# Editing a nanobody against a Hyphomicrobiales outer membrane lipoprotein

Target lipoprotein: MASSPFDGQWIGTDGVAVSTLRNGTFESRSVQTGEQLTSGTYGVRDQSTIDLDFYSIKSQKRTTAACLLVSRNQMNCTLASGTRFVLNRRQA

Starting nanobody, numbered sequentially: EVQLVESGGGLVQAGGFLRLSCELRGSTFSTNVTAWFRQAPGKEREFVAGMALNPFYAEFVKGRFTISRDNAKSTVYLQMSSLKPEDTAIYFCARSDGGFNLDDEDEYDYWGRGTQVTVSS

Structure prediction before any mutation:
């Protein structure tokens, strides 16, 4: 099965969560404990851009983000709040 | 139960320095996120800085504050420099056992009582 360039495991620069993108699903888990932190989806906007739509399990809040694939191994993301974060592809 | 104890607040003149401490009591220190939030009178509580595997900062900090950790003392420090009157606030230490939006106060599980920082002009 051909994988989307967005699919895979991604880790933020703060090192707290690993996010898994797979076939339109988005899930994040704690790097340290494996505990699930978010659940949601992603939709492809174009060849380099996705929209995340997810729910924080802890805070019970739904939020969205837009992520731009700026290289094979990096996405630059902005939450609906305006907060920016970077996801780096986890090396297997 | 987990307790967070802040110290180091006080009155300081503009341009001055303070070092805040947040001591974790009653739990394992090593792997959780510890952050500082602040609340000025009449304003909502806002994120200042956090320490996970790496430090991360609110944009308004812009190099004036540095967060650090001493695992042997179970303590996180906020070194504040170039203080301005708008930095006047109660500073709260908070801890999360895990979260994604770590600039959101609702992602934090434990809170200290706060320490007052007052910056005079």
């Amino acid at each position: 099965m051909a994988s989307s360039p967005f699919d895979g495991q991604w880790i933020g620069t703060d090192g707290v969560a690993v996010s898994t993108l797979r076939n339109g699903t988005f899930e994040s888990r704690s790097v340290q404990t494996g505990e699930q932190l978010t659940s949601g989806t992603y939709g492809v906007r174009d060849q380099s851009t996705i929209d995340l739509d997810f729910y924080s399990i802890k805070s019970q809040k739904r939020t969205t983000a837009a992520c731009l694939l700026v290289s094979r191994n990096q996405m630059n993301c902005t939450l609906a709040s305006g907060t920016r974060f970077v996801l780096n592809r986890r090396q297997a | 139960e987990v307790q967070l104890v802040e110290s180091g607040g006080g009155l300081v003149q503009a341009g001055g320095f303070l070092r805040l401490s947040c001591e974790l009591r009653g739990s394992t220190f090593s792997t959780n996120v510890t952050a500082w939030f602040r609340q000025a009178p009449g304003k909502e509580r806002e994120f200042v800085a956090g320490m996970a595997l790496n430090p991360f900062y609110a944009e308004f900090v812009k190099g004036r504050f540095t967060i650090s950790r001493d695992n042997a003392k179970s303590t996180v420090y906020l070194q504040m420099s170039s203080l301005k009157p708008e930095d006047t606030a109660i500073y709260f230490c908070a801890r999360s056992d895990g979260g994604f939006n770590l600039d959101d106060e609702d992602e934090y599980d434990y809170w200290g009582r706060g320490t007052q920082v007052t910056v005079s002009s």

All structures and outcomes here are computed predictions, untested by experiment.

## Round 1: leucine 53 to arginine, asparagine 101 to leucine

Q: Binder Leu53 (CDR2) makes a backbone hydrogen bond with target Asp14 and touches Gly15. Binder Asn101 (CDR3) grazes target Phe54, Thr63 and Leu79. What do these edits do?

A: Predicted binding is stronger, and this design becomes the incumbent. Arg53 keeps the old contacts, while Leu101 packs against target Phe54, Ser56, Thr63 and Leu79. Leucine plausibly suits this partly hydrophobic patch, though neither edit is isolated.

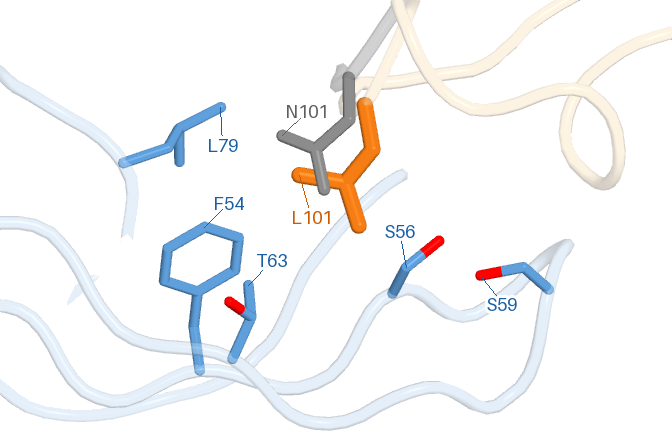
Asparagine 101 (gray) to leucine (orange), with target Phe54, Ser56, Thr63 and Leu79 (blue). Dashes in these pictures mark polar contacts in a single prediction; a bond that most other predictions lack is treated as absent in the text.

## Round 2: phenylalanine 100 to isoleucine, aspartate 104 to arginine

Q: In CDR3, Phe100 lies against target Ala17, Phe26, Ser28, Thr38 and Phe54, and Asp104 forms a salt bridge with target Lys61. How does the pair fare?

A: It ranks far worse and is dropped. No reliable pose emerges; losing the ring, placing a positive charge near lysine, or both could be responsible.

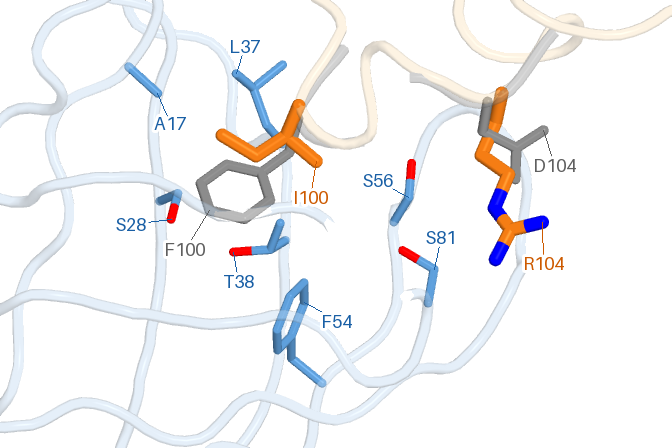
Phenylalanine 100 to isoleucine and aspartate 104 to arginine, with target Ser28, Thr38 and Phe54.

## Round 3: glutamate 107 to aspartate

Q: Binder Glu107 (CDR3) hydrogen-bonds to target Ser56 and Ser59. Does its length matter?

A: Aspartate is inferior by the score, so glutamate stays. Asp107 touches target Lys58 and bonds to the Ser59 backbone, apparently too short to reach Ser56.

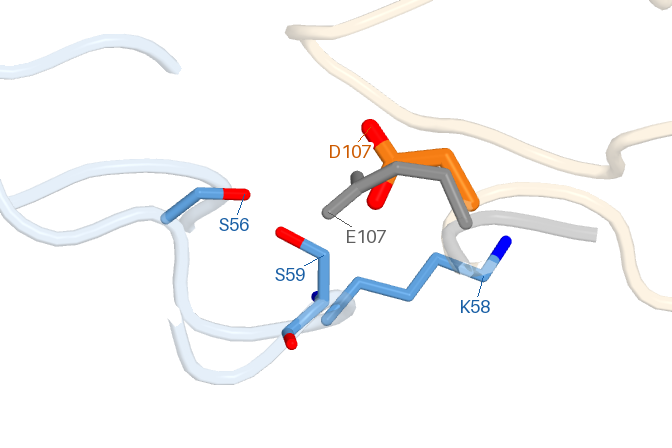
Glutamate 107 to aspartate, with target Ser56, Lys58 and Ser59.

## Round 4: glycine 98 to serine, glutamate 107 to glutamine

Q: The backbone of binder Gly98 (CDR3) bonds to target Lys58, near Glu107's serine partners. What follows from both edits?

A: They are predicted to be very damaging and are discarded. With no dependable pose, this round cannot separate the added side chain from the lost charge.

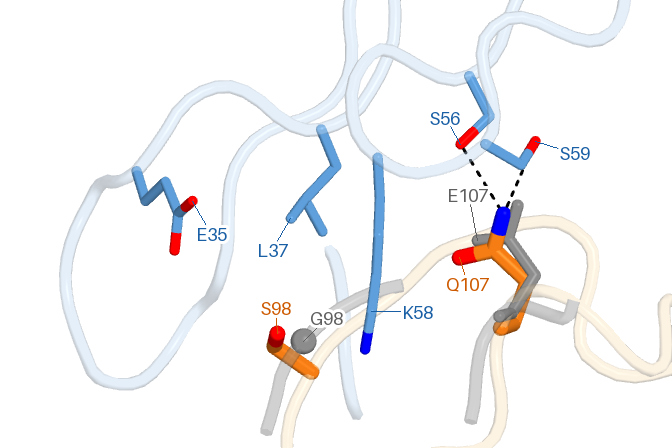
Glycine 98 to serine and glutamate 107 to glutamine, with target Ser56, Lys58 and Ser59.

## Round 5: glycine 98 to serine

Q: Binder Gly98 holds target Lys58 through its backbone. What does serine do alone?

A: It is predicted to be tolerated, ranking about level, and the incumbent stands. Ser98 also bonds to target Lys58. This implicates Gln107, alone or in combination, in round 4.

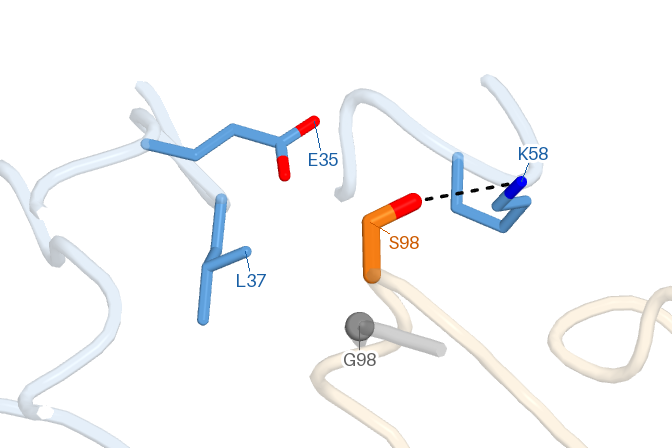
Glycine 98 to serine, with target Glu35, Leu37 and Lys58.

## Round 6: valine 33 to isoleucine

Q: Binder Val33 (CDR1) only brushes target Val16. What does an extra carbon do?

A: The edit is predicted to stabilize the complex and joins the incumbent. Ile33 packs against target Val16, probably closing a small hydrophobic gap.

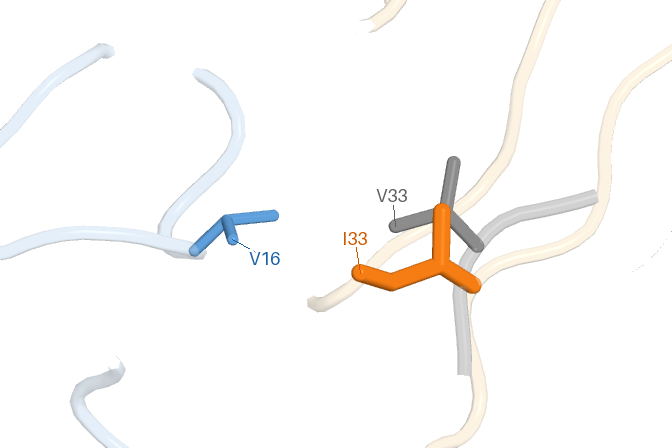
Valine 33 to isoleucine, with target Val16.

## Round 7: aspartate 97 to serine, aspartate 103 to glutamine

Q: In CDR3, Asp97 scarcely meets target Lys58, and Asp103 hydrogen-bonds to target Thr83. What happens when both become neutral?

A: The design ranks better, and both edits carry forward. Ser97 bonds to target Lys58, while Gln103 merely skims target Thr83 and Arg84. Binder Phe100 trades target Ala17 for Phe85. The new bond may outweigh the lost one, but credit cannot be assigned.

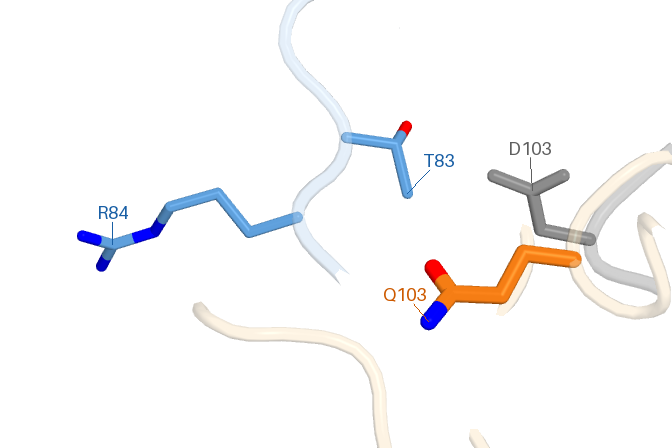
Aspartate 103 to glutamine, with target Thr83 and Arg84.

## Round 8: glutamate 59 to arginine, aspartate 104 to glycine

Q: Binder Glu59 (CDR2) rests against target Arg84, and binder Asp104 pairs with target Lys61. How does the complex respond?

A: Predicted binding is much weaker, and the incumbent remains. Arg59 brings like charge near target Arg84, and Gly104 makes no lasting contact. Both probably erode charge complementarity.

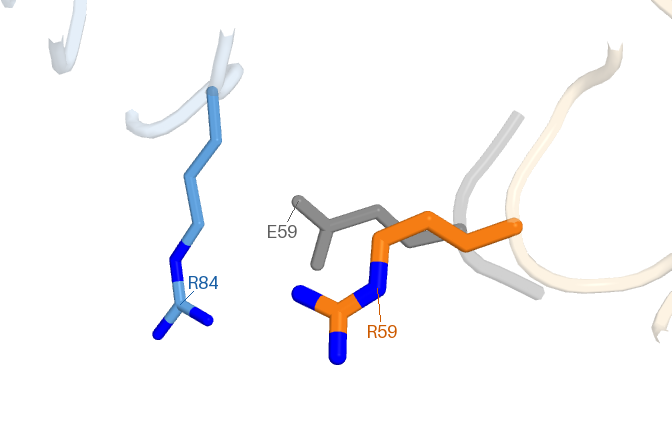
Glutamate 59 to arginine, with target Arg84.

## Round 9: phenylalanine 100 to leucine

Q: Binder Phe100 now contacts target Phe26, Ser28, Thr38, Phe54 and Phe85, all on strands. Can leucine substitute?

A: It ranks far worse and is not kept. Leu100 misses target Ser28 and Phe85, and CDR1 loses its hold on target Gln32. This aromatic site seems to need a broad ring.

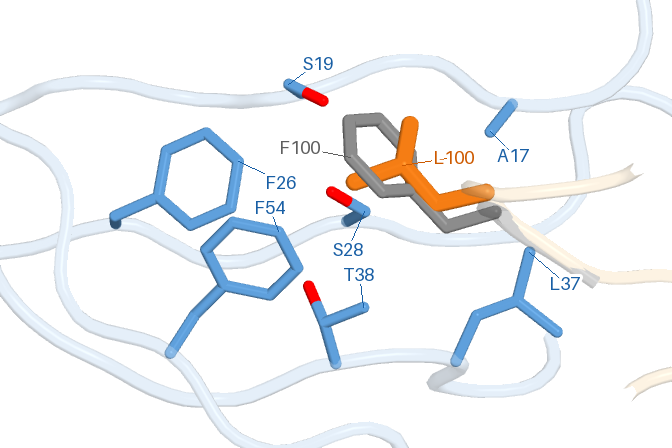
Phenylalanine 100 to leucine, with target Phe26, Ser28, Thr38 and Phe54.

## Round 10: threonine 31 to lysine, asparagine 54 to isoleucine

Q: Binder Thr31 (CDR1) touches target Gln32, and binder Asn54 (CDR2) bonds to the backbones of target Thr13 and Asp14. What is the effect?

A: The pair is predicted to destabilize the complex greatly and is dropped. Lys31 hardly reaches target Gln32. Ile54 still touches target Asp14 but loses both bonds, and binder Arg53 loses its own. Unfastening this target loop is a plausible cause, though Lys31 may contribute.

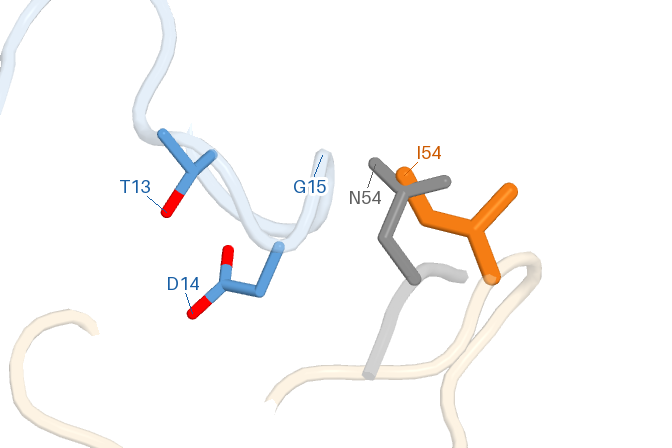
Asparagine 54 to isoleucine, with target Thr13, Asp14 and Gly15.

## Round 11: alanine 52 to glycine, glycine 98 to serine

Q: Binder Ala52 (CDR2) lightly touches target Asp14 and Val16, while binder Gly98 bonds to target Lys58. How do these edits combine?

A: The result is far inferior by the score and is discarded. No trustworthy pose appears. Since Ser98 was tolerated earlier, suspicion falls on Gly52, which may loosen CDR2.

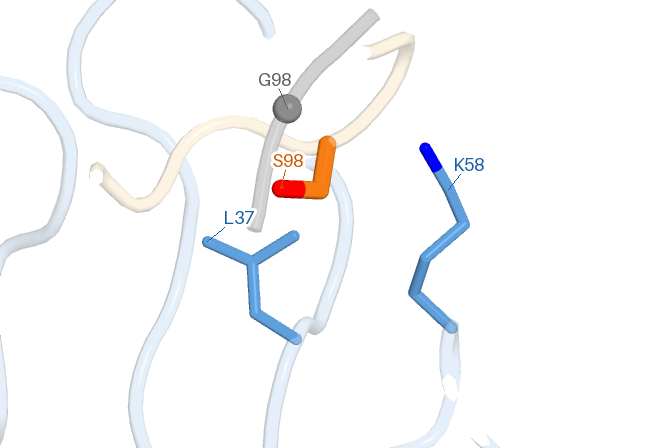
Glycine 98 to serine, overlaid on the incumbent's pose, with target Leu37 and Lys58.

## Round 12: arginine 53 to lysine

Q: Binder Arg53 bonds to target Asp14, backbone to backbone, and touches Gly15. Does lysine differ?

A: Predicted binding is essentially unchanged, and arginine stays. Lys53 keeps both contacts, as leucine did, suggesting that the backbone does much of the work.

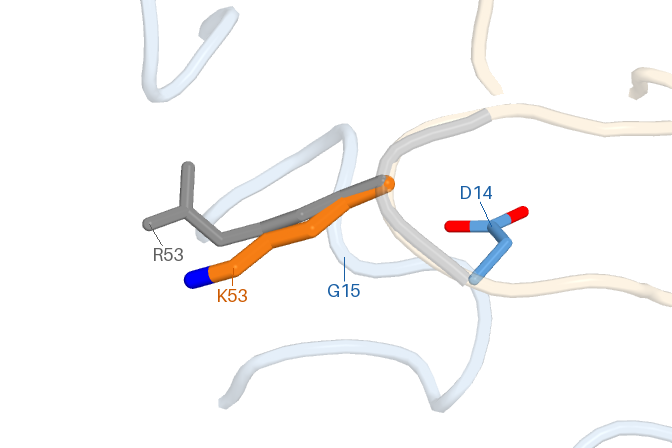
Arginine 53 to lysine, with target Asp14 and Gly15.

## Round 13: alanine 52 to histidine

Q: Binder Ala52 makes only glancing contact with target Asp14 and Val16. What does a ring do here?

A: It ranks worse, so alanine remains. His52 packs against target Val16, but binder Arg53's backbone bond and CDR1's contacts with target Gln32 disappear. The bulk probably displaces its neighbors.

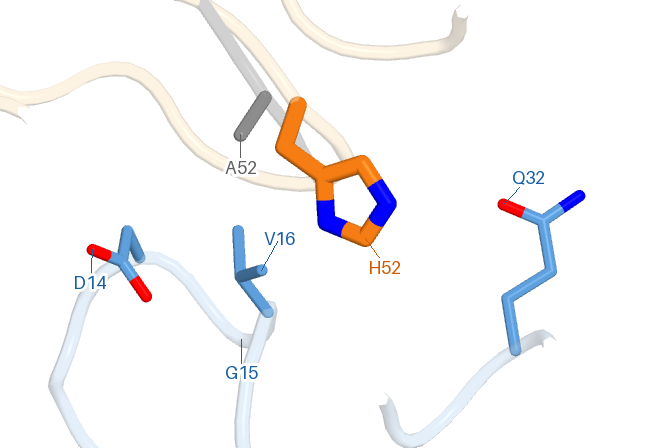
Alanine 52 to histidine, with target Asp14, Val16 and Gln32.

## Round 14: arginine 53 to tryptophan, phenylalanine 56 to leucine

Q: In CDR2, Arg53 meets target Asp14 and Gly15, and Phe56 leans on target Asp14. What comes of editing both?

A: Predicted binding is far weaker, and neither edit is kept. Trp53 touches target Gly15 without the backbone bond, and Leu56 has no stable contact. Either could loosen the grip on this loop.

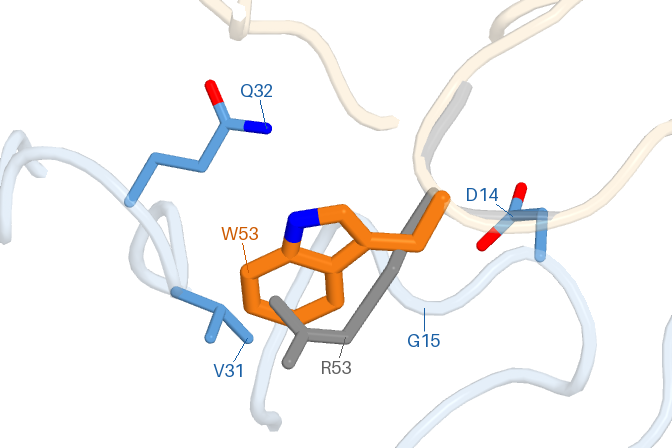
Arginine 53 to tryptophan, with target Asp14, Gly15 and Gln32.

## Round 15: glycine 98 to phenylalanine

Q: Binder Gly98 meets target Lys58 with its backbone alone. What does an aromatic side chain do?

A: The edit is predicted to be severely damaging and is dropped. Phe98 keeps the bond and packs against target Glu35, Leu37 and Lys58, but the pose moves. Binder Ser97's bond to Lys58 and CDR1's contacts with target Gln32 vanish, suggesting too little room.

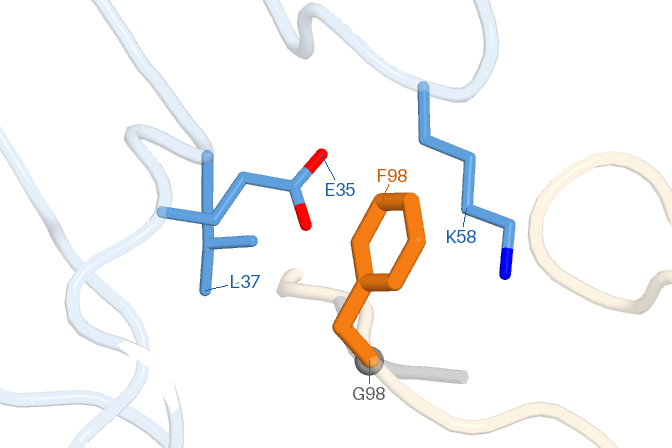
Glycine 98 to phenylalanine, with target Glu35, Leu37 and Lys58.

## Round 16: serine 96 to threonine, glycine 98 to arginine

Q: Binder Ser96 and Gly98 (CDR3) both hydrogen-bond to target Lys58. How do these replacements rank?

A: They rank worse, leaving the incumbent in place. Thr96 keeps its bond, and Arg98 forms a salt bridge with target Glu35, but binder residues 97 and 98 no longer bond to Lys58. Bulk at 98 may again be responsible, though Thr96 is untested alone.

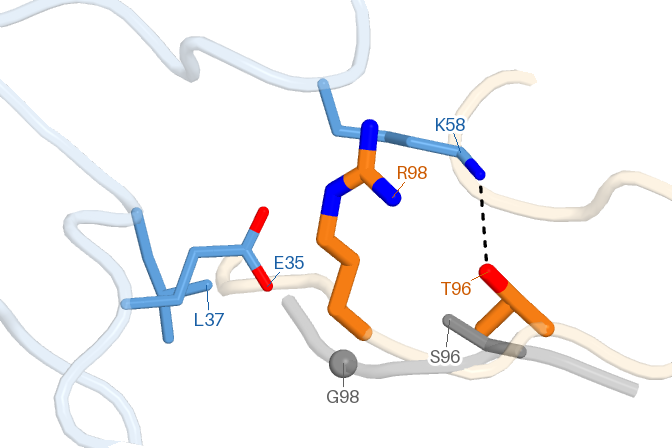
Glycine 98 to arginine and serine 96 to threonine, with target Glu35, Leu37 and Lys58.

## Round 17: phenylalanine 56 to leucine

Q: Binder Phe56 lies against target Asp14. What does leucine do by itself?

A: Predicted binding is weaker, so phenylalanine stays. Leu56 only grazes target Asp14, presumably lacking the ring's reach. The steeper fall in round 14 suggests that Trp53 added a cost.

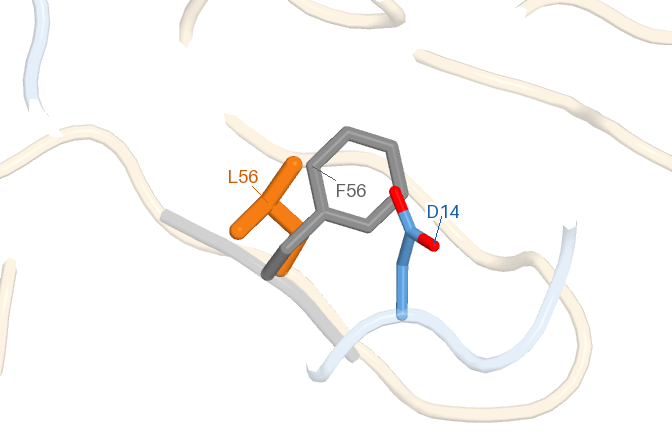
Phenylalanine 56 to leucine, with target Asp14.

## Round 18: phenylalanine 100 to arginine, leucine 101 to methionine

Q: Binder Phe100 occupies the target's aromatic site, and neighboring Leu101 touches target Phe54 and Leu79. How does this pair fare?

A: It ranks far worse and is discarded. No convincing pose forms. Replacing the ring with a charge is the likelier cause, but methionine's share is unknown.

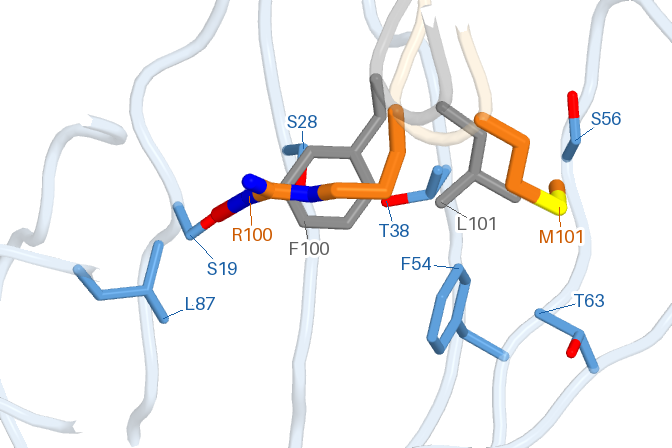
Phenylalanine 100 to arginine and leucine 101 to methionine, with target Ser28, Thr38, Phe54 and Thr63.

## What this target wants from a binder

The best design is the incumbent from round 7, carrying Ile33, Arg53, Ser97, Leu101 and Gln103. It ranks far better than the start, and its interface is predicted with confidence.

Final nanobody: EVQLVESGGGLVQAGGFLRLSCELRGSTFSTNITAWFRQAPGKEREFVAGMARNPFYAEFVKGRFTISRDNAKSTVYLQMSSLKPEDTAIYFCARSSGGFLLQDEDEYDYWGRGTQVTVSS

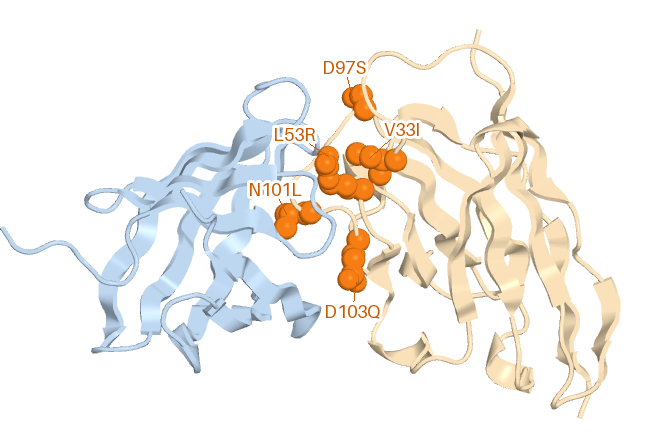
The final complex, with the target pale blue, the binder pale orange and changed side chains as orange spheres.

The predictions favor a hydrophobic anchor in CDR3: phenylalanine at binder position 100 among target Phe26, Phe54 and Phe85, with leucine at 101 against target Phe54 and Leu79. Around it, they favor small residues at binder positions 96 to 98 that bond to target Lys58, and glutamate at 107 to reach target Ser56 and Ser59. Binder Asp104 and Asp106 pair with target Lys61, and binder Asp109 with target Lys58, although the latter two aspartates are never varied.

Along the target loop from Thr13 to Val16, the favored binder has isoleucine at 33, alanine at 52, asparagine at 54 and phenylalanine at 56, with arginine or lysine at 53 preserving the backbone bond.

The predictions disfavor losing the ring at binder position 100, shortening Glu107, and adding bulk at 52 or 98, where new contacts cost existing ones. On evidence from paired edits only, they also disfavor removing the binder's acids at 59, 104 and 107, which face the target's arginine and lysines.